Side chains at the interface of a minibinder and a four-helix bundle

The starting design is an 80-residue minibinder that lays two helices against a four helix bundle protein from Gemmatimonas sp. All structures and binding effects described here are model predictions, and experiments might show something different.

Target sequence: MQDPANILAWHRAISLAVRVHRIARGITRTQAPGLSTQVTRAVDSIPTNIAEGVAQPSDADCARFLSSAISSAFEVESHLILADKLGLKLVGIEEALDET

Starting binder sequence: DDLYERFRAEILDVAVDVAVLMFDRIRSSPSNPAAIEELRSAVERFRRTPDESALRRRGVRIAFNGEGKFSFRIDREDDD

Co-folded model of the target and the binder:
Amino acid sequence: MQDPANILAWHRAISLAVRVHRIARGITRTQAPGLSTQVTRAVDSIPTNIAEGVAQPSDADCARFLSSAISSAFEVESHLILADKLGLKLVGIEEALDET
Amino acid sequence: DDLYERFRAEILDVAVDVAVLMFDRIRSSPSNPAAIEELRSAVERFRRTPDESALRRRGVRIAFNGEGKFSFRIDREDDD
Repeated sequence: MQDPANILAWHRAISLAVRVHRIARGITRTQAPGLSTQVTRAVDSIPTNIAEGVAQPSDADCARFLSSAISSAFEVESHLILADKLGLKLVGIEEALDET
Repeated sequence: DDLYERFRAEILDVAVDVAVLMFDRIRSSPSNPAAIEELRSAVERFRRTPDESALRRRGVRIAFNGEGKFSFRIDREDDD
């Protein structure tokens, strides 16, 4: 049985990634070239680094992967702040957020 | 506008969850200097984020003692 805290952090990172992927579909290339690719790449790294980190037998290697997960989370934040500063209105966001 | 703010808060929640995992792992094995340095570096990023009040609303307190050592503490208001 995996540690419950590791499973919860991983699941929350996956849930975030799903939501970010949904809003990234609304980012057009003409409004912000490459932003959709960059934000989805960064958000996908979060659960990946959690899973790899918790699997490490070395505490130093575990900490390096988890630090990378934190860095990726702040990278996603920077991309979303940029989208807000550019005034992007993402079509379909409310529909994606209302899904059960 | 409010939708982007909501996603920023969720991103911070995930970052806090990961920092807690780092702390718990290092707390179990406190004699590893490389792991302690990774936690210290990650903790400094939290202190520099513009959304420091969001961390406080999550009960995260980040402290350095006066000799270059630090503590990373989660002040949770536990259910009774």

The binder's first helix makes most of the contacts. Its Phe7, Ile11, Val14, Val18, Leu21 and Met22 form a nonpolar stripe along the target's helices, while its Glu10, Asp17 and Arg25 form salt bridges with the target's Arg19, Arg12 and Asp59, respectively. The second helix runs alongside, meeting the target from Asp59 to Phe74. Each round makes one or more swaps in the binder and is compared with the working design, the best found up to that point.

Round 1 tries R45E, which is predicted to bind worse. Arg45, on the binder's second helix, hydrogen bonds to the target's Ser67 and Ser71. Glutamate makes no lasting contact, probably because it is shorter and cannot donate hydrogen bonds, and the binder shifts on the target.

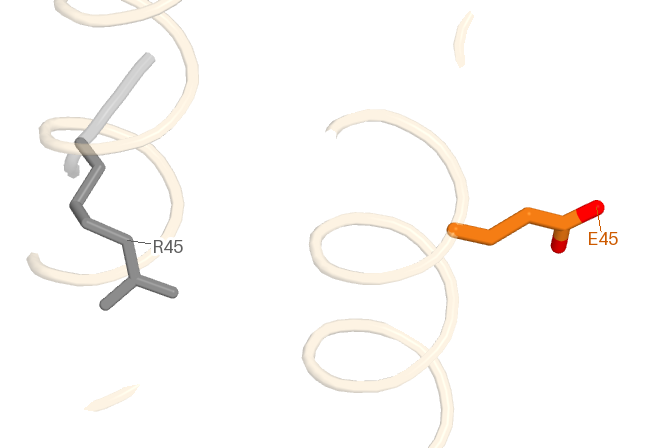
R45E, with the old binder overlaid on the new pose, the old side chain gray and the new one orange; target residues, blue in these close-ups, are too distant to appear here. These views use one predicted model apiece and draw its polar contacts as dashes; the text goes by what most predictions agree on, which may be fewer bonds.

In round 2, E10Y/L12H/R25P underperforms badly in silico. The model can no longer place the binder with confidence. The swaps remove the binder's salt bridges to the target's Arg19 and Asp59 and put a proline, which tends to break helices, into the first helix. Binder Leu12 had no regular contact to lose, but the effects cannot be separated.

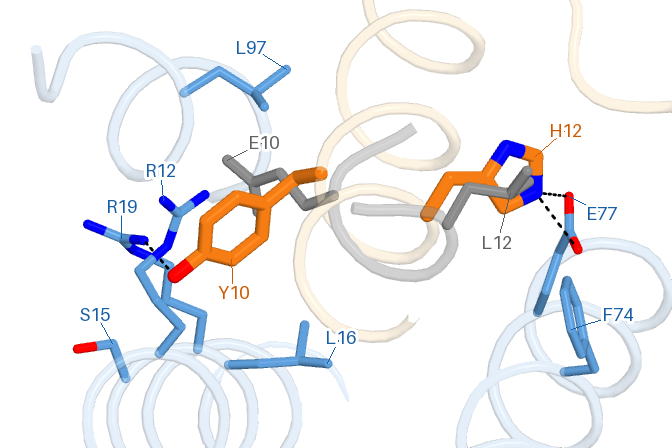
E10Y and L12H, with target residues including Arg12, Leu16, Arg19 and Glu77.

Round 3 combines Y4N/A15I/M22A, and predicted binding is worse. Binder Asn4 hydrogen bonds to the target's Asp84, where tyrosine had packed, and Ile15 adds the target's Ile70 and Ala73 to alanine's contact with Phe74. Binder Ala22 keeps the target's Leu66 but falls short of Ala63 and Ser67. Lost packing at 22 or crowding at 15 could each contribute.

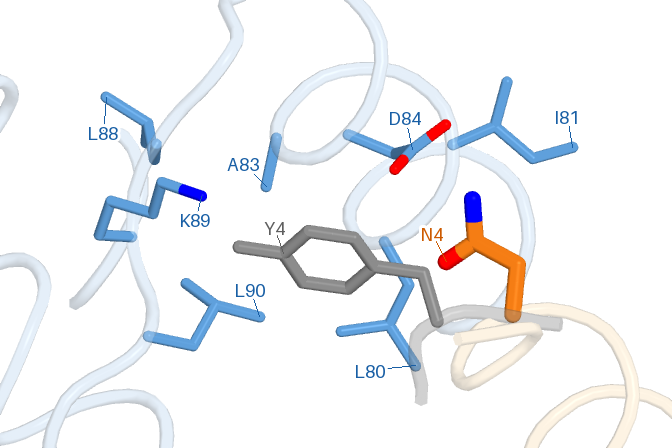
Y4N, with target residues including Leu80, Ala83, Asp84 and Leu90.

F7L/S29T/E38D, in round 4, underperforms in silico. Binder Leu7 covers the target's Arg19, Ile23 and Leu80 as phenylalanine did. However, binder Thr29 drops serine's hydrogen bond to the target's Asp59, and the shorter Asp38 loses glutamate's packing against the target's Ala63 and Arg64. These losses suggest that even conservative swaps can spoil a fit.

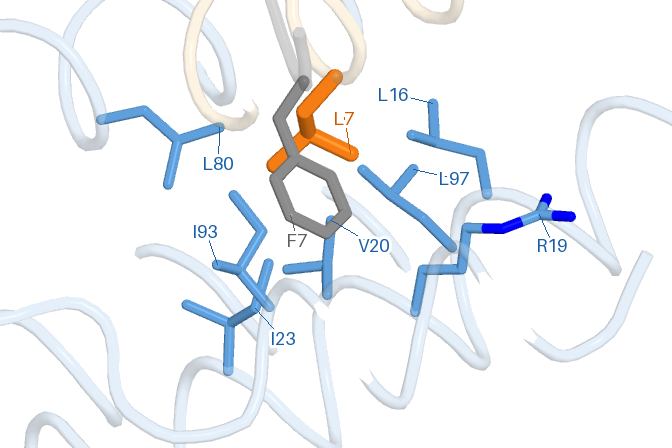
F7L, with target residues including Arg19, Ile23 and Leu80.

Round 5 makes the single swap F46S, which is predicted to bind worse. Phe46, on the binder's second helix, rests against the target's Ile70 and Phe74. Small, polar serine holds neither, presumably leaving this hydrophobic patch less well covered.

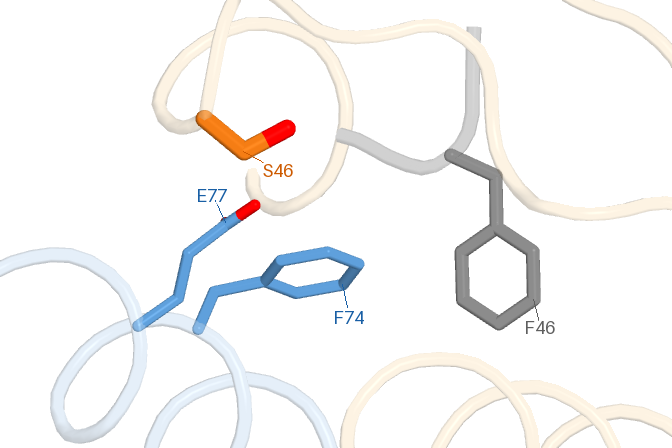
F46S, with the old binder overlaid on the new pose, near target Phe74 and Glu77.

In round 6, A15W underperforms in silico. Ala15, on the binder's first helix, touches the target's Phe74, and tryptophan extends this to Ala73 and Glu77. Next door, however, binder Val14 loses the target's Ala13. The large ring may wedge the helix slightly out of place, so extra contact need not mean a better fit.

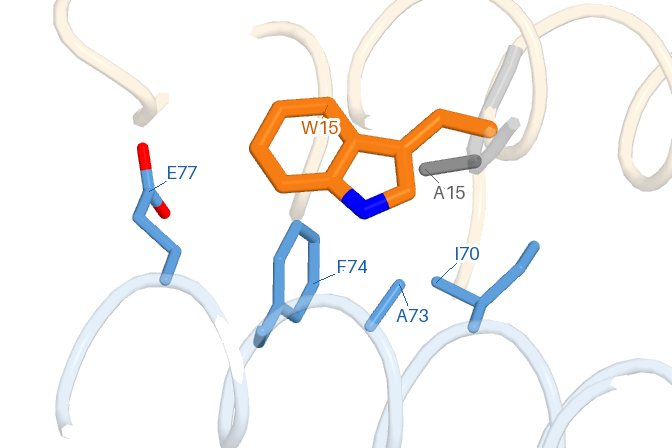
A15W, with target Ile70, Ala73, Phe74 and Glu77.

Round 7 introduces I11D/V14E/F46H, and predicted binding is far worse. No reliable binding arrangement emerges. Binder Ile11 had nestled among the target's Leu16, Ala73, Val76 and Glu77, and Val14 against its Arg12, Ala13 and Leu16. Burying acids on this largely nonpolar surface should be costly, although the simultaneous loss of binder Phe46 may share the blame.

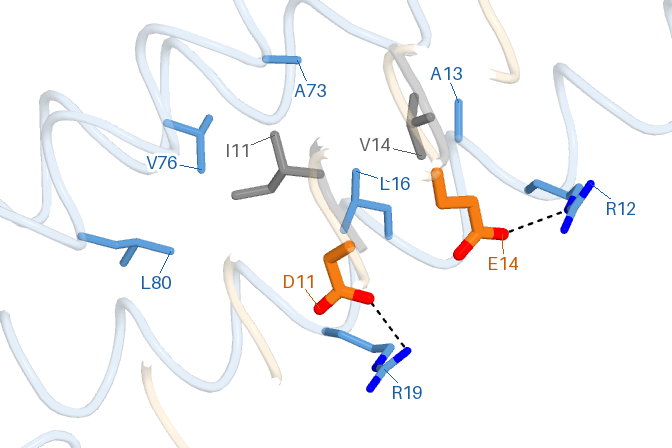
I11D and V14E, with target residues including Ala13, Leu16, Ala73 and Val76.

Round 8 tries T49V, which outperforms the working design in silico and replaces it. Thr49, in the loop after the binder's second helix, only grazes the target's Phe74, whereas valine packs against it. Valine has nearly the same shape, with a methyl in place of the hydroxyl, which probably suits the aromatic surface better. Binder Ala42 also settles against the target's Ser67.

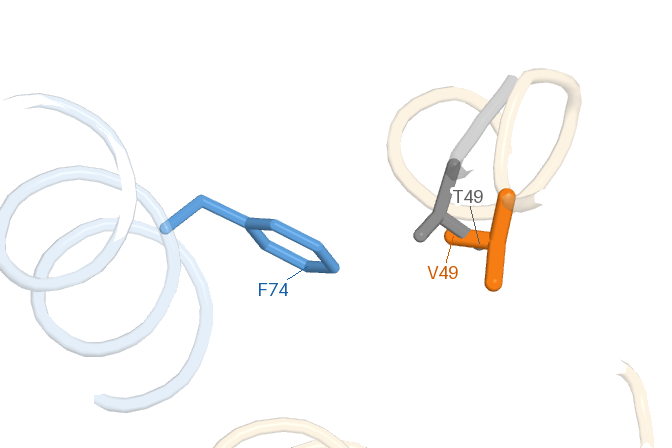
T49V, with the old binder overlaid on the new pose, beside target Phe74.

F46I, in round 9, is predicted to bind worse than this new working design. Isoleucine is hydrophobic, yet it fails to keep phenylalanine's contacts with the target's Ile70 and Phe74. Shape and reach appear to matter here as well as nonpolar character.

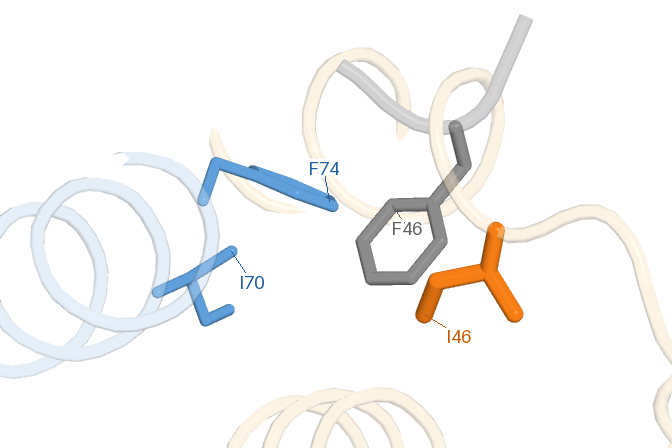
F46I, with target Ile70 and Phe74.

In round 10, E10V/S29K/R45D underperforms by a wide margin in silico. The binder's placement becomes uncertain. The swaps remove the side chains behind binder Glu10's salt bridge to the target's Arg19 and the hydrogen bonds from binder Ser29 and Arg45 to the target's Asp59 and Ser71. An acid at 45 fared poorly in round 1, but its share here is unknown.

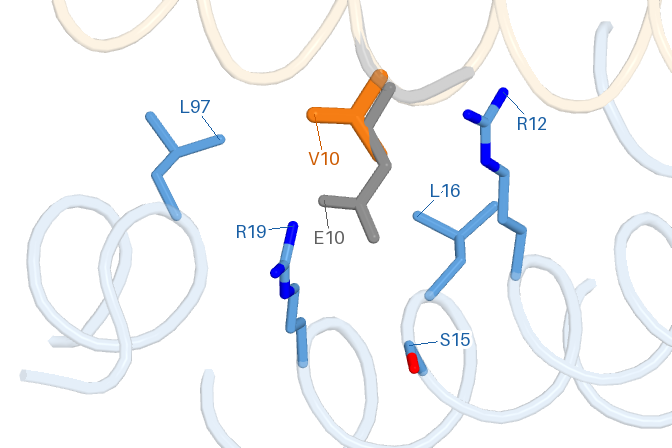
E10V, with target residues including Ser15, Leu16 and Arg19.

Round 11 brings D1S/F7T/V16I, which is predicted to bind better and becomes the working design, with T49V retained. Binder Thr7 keeps the target's Arg19, Ile23 and Leu80 but gives up phenylalanine's contacts with Leu16 and Val20, while binder Arg8 now packs against the target's Glu77 and Ile81. Binder Ser1, like the aspartate before it, only brushes the target's Asp84, though it may ease charge repulsion. Neither valine nor isoleucine at binder position 16 engages the target. No one swap can be given the credit.

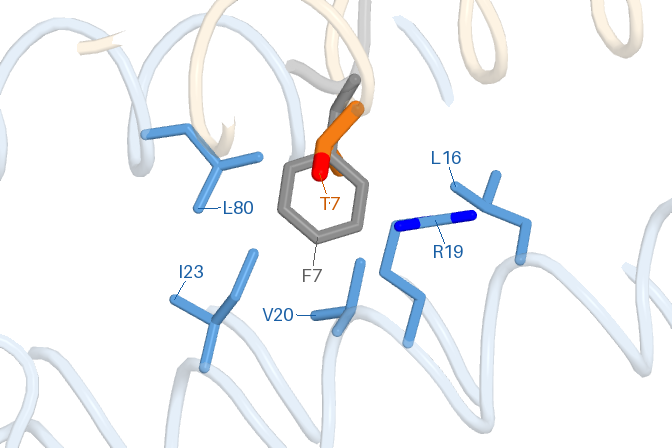
F7T, with target Leu16, Arg19, Val20, Ile23 and Leu80.

Round 12 repeats F46I on this background, and it again underperforms in silico. This time isoleucine touches the target's Phe74, as phenylalanine does, but binder Val18 and Ala42 lose the target's Ala69 and Ser67, respectively. The flat ring may help seat both binder helices in a way that a branched side chain cannot.

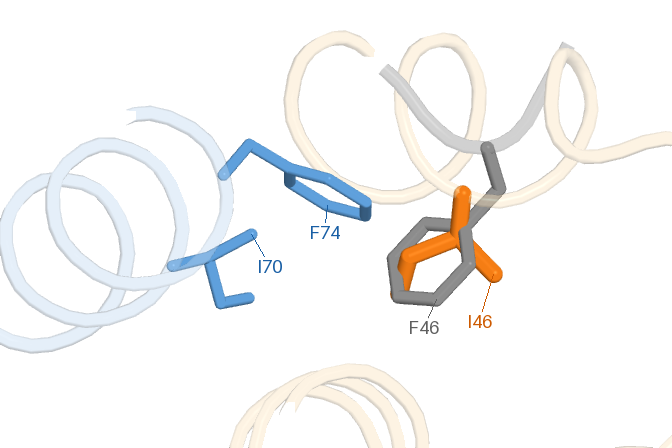
F46I on the updated binder, with target Ile70 and Phe74.

With P30V/N32T/F46Y in round 13, predicted binding is much worse. Binder Tyr46 still packs on the target's Phe74, while Val30 and Thr32 lose the glancing contacts that proline and asparagine made with the target's Asp59 and Ala60. Several contacts along the binder's first helix also disappear. A reshaped loop or the added hydroxyl could be responsible, and the contacts do not settle which.

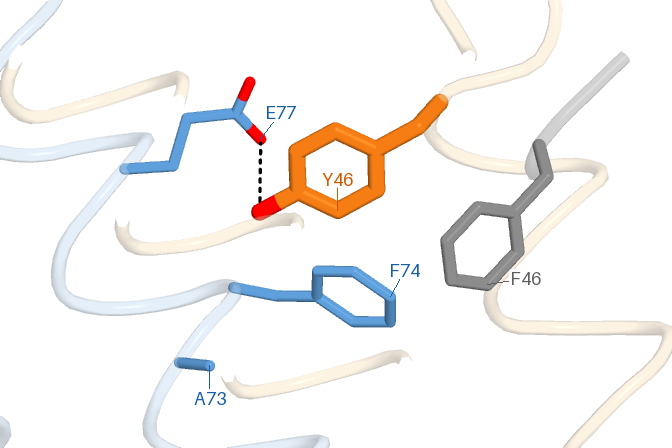
F46Y, with the old binder overlaid on the new pose, near target Ala73, Phe74 and Glu77.

Round 14 tries A34E, which performs about the same in silico and is not kept. Ala34, early in the binder's second helix, skims the target's Ala60, and glutamate forms a salt bridge with the target's Arg64. An ion pair at the edge of an interface competes with water, which may explain why it brings no clear gain.

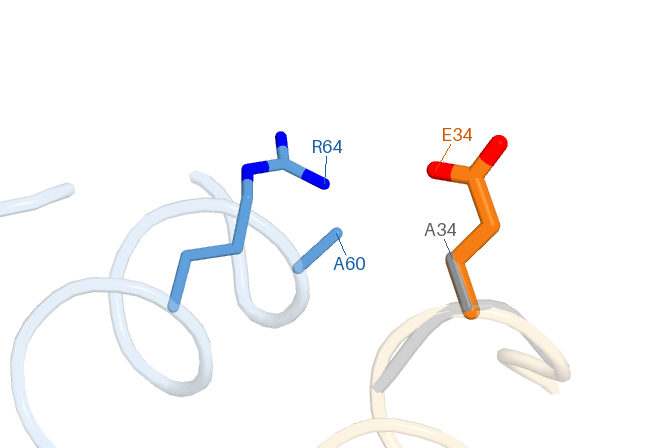
A34E, with target Ala60 and Arg64.

R25Y, in round 15, is predicted to bind far worse. Arg25, near the end of the binder's first helix, pairs with the target's Asp59, hydrogen bonds to the backbone of its Gln56 and Pro57, and packs on its Cys62. Tyrosine packs on the target's Val54 and Cys62 but replaces none of the polar bonds. This site seems to need arginine's positive charge and multiple hydrogen bond donors.

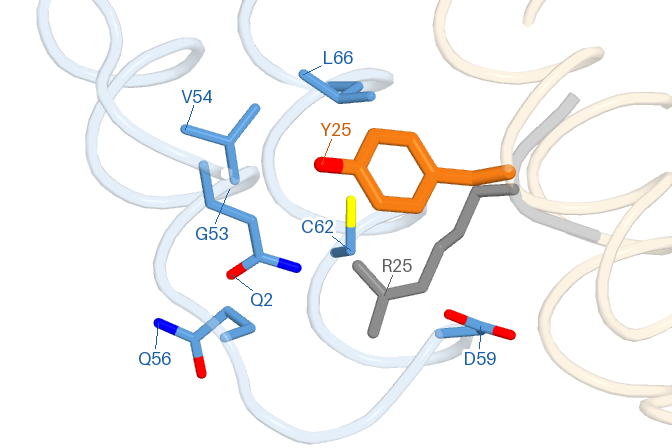
R25Y, with target residues including Val54, Gln56, Asp59 and Cys62.

In round 16, A35G underperforms heavily in silico. Binder Ala35 packs against the target's Asp59, whereas glycine makes only a faint contact with the target's Ala63. Farther along the helix, binder Ala42 and Arg45 lose packing on the target's Ser67 and Ser71. Glycine removes a contacting methyl and favors helices less than alanine does, and both may count.

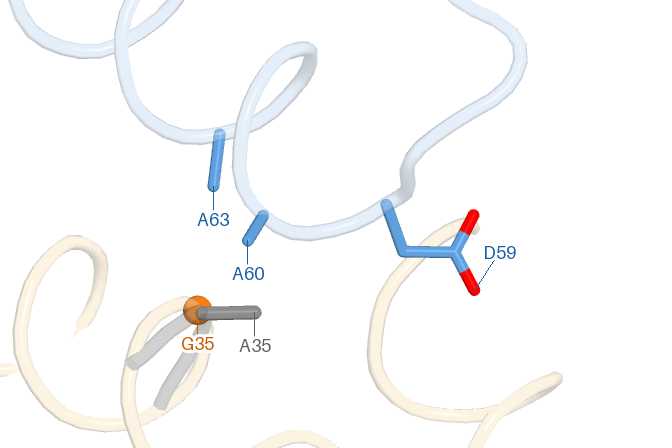
A35G, with target Asp59, Ala60 and Ala63.

Round 17 combines E10R/V18I/L21V, with little change in predicted binding, so the working design stays. Binder Arg10 trades the salt bridge with the target's Arg19 for a like-charge encounter but hydrogen bonds to the target's Ser15, and binder Thr7 gains a hydrogen bond to that same Arg19. Binder Ile18 keeps valine's contacts with the target's Ile50, Leu66, Ala69 and Ile70. Binder Val21 keeps the target's Ala5 and Asn6 and exchanges Ala9 for Leu66. The salt bridge appears dispensable in this combination, though gains and losses may be cancelling.

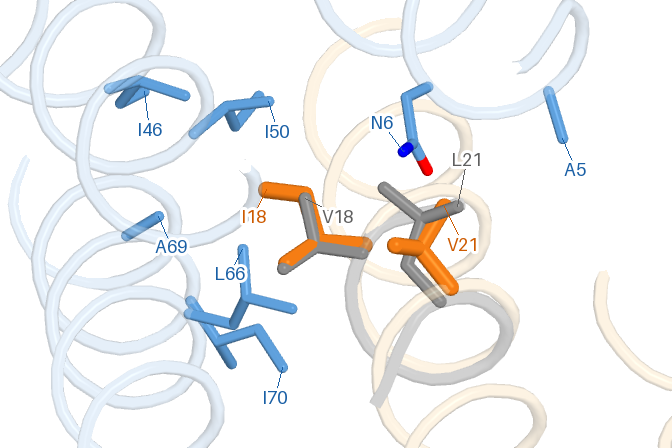
V18I and L21V, with target residues including Ala5, Asn6, Ile50, Leu66 and Ile70.

Round 18 tries L3M, which comes out roughly level in silico and is not adopted. Leu3, at the start of the binder's first helix, packs on the target's Ile23, Leu90 and Ile93. Methionine keeps Ile23 and Leu90, suggesting that either nonpolar side chain can serve.

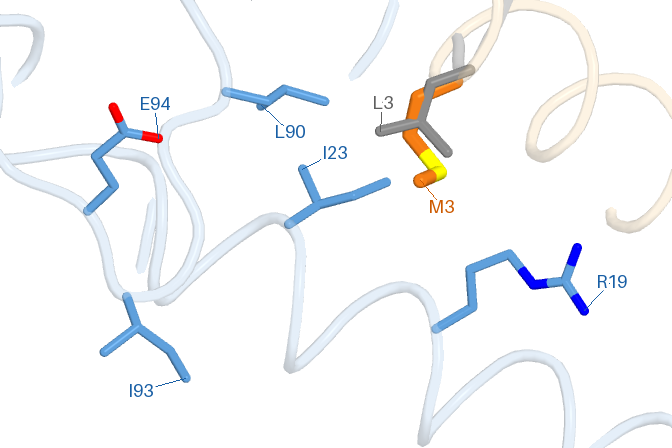
L3M, with target residues including Ile23, Leu90 and Ile93.

The best design overall is the working design from round 11, carrying D1S/F7T/V16I/T49V. It is predicted to bind far better than the starting design, and its interface is modelled with confidence.

Final binder sequence: SDLYERTRAEILDVAIDVAVLMFDRIRSSPSNPAAIEELRSAVERFRRVPDESALRRRGVRIAFNGEGKFSFRIDREDDD

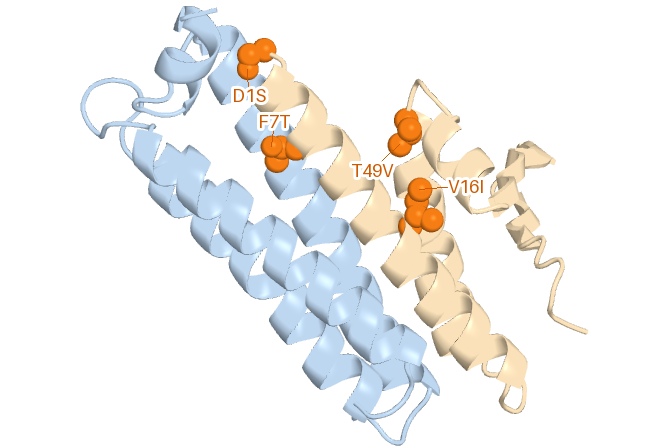
The final complex, with the target pale blue, the binder pale orange and the side chains that differ from the start as orange spheres.

Against this target, the predictions favor a binder helix with a nonpolar stripe: Ile11 and Val14 around the target's Leu16, aliphatic side chains at 18 and 21, and Met22 by the target's Leu66. At one end, binder position 3 takes leucine or methionine, and position 7 can be as small as threonine. At the other, the target's Asp59 and neighboring backbone are best served by binder Arg25, with Ala35 and Ser29 alongside. The target's Phe74 is best covered by binder Phe46, Val49 and a small residue at 15, while binder Arg45 supplies a hydrogen bond to the target's Ser71.

Taken singly, the swaps to avoid in the models are tyrosine at binder position 25, glycine at 35, glutamate at 45, serine or isoleucine at 46, and tryptophan at 15. Acids in the nonpolar stripe and proline in the first helix are also suspect, though they were tried only alongside other swaps. An extra salt bridge at the rim brings little predicted benefit, whereas closer nonpolar packing against the target's Phe74 is favored.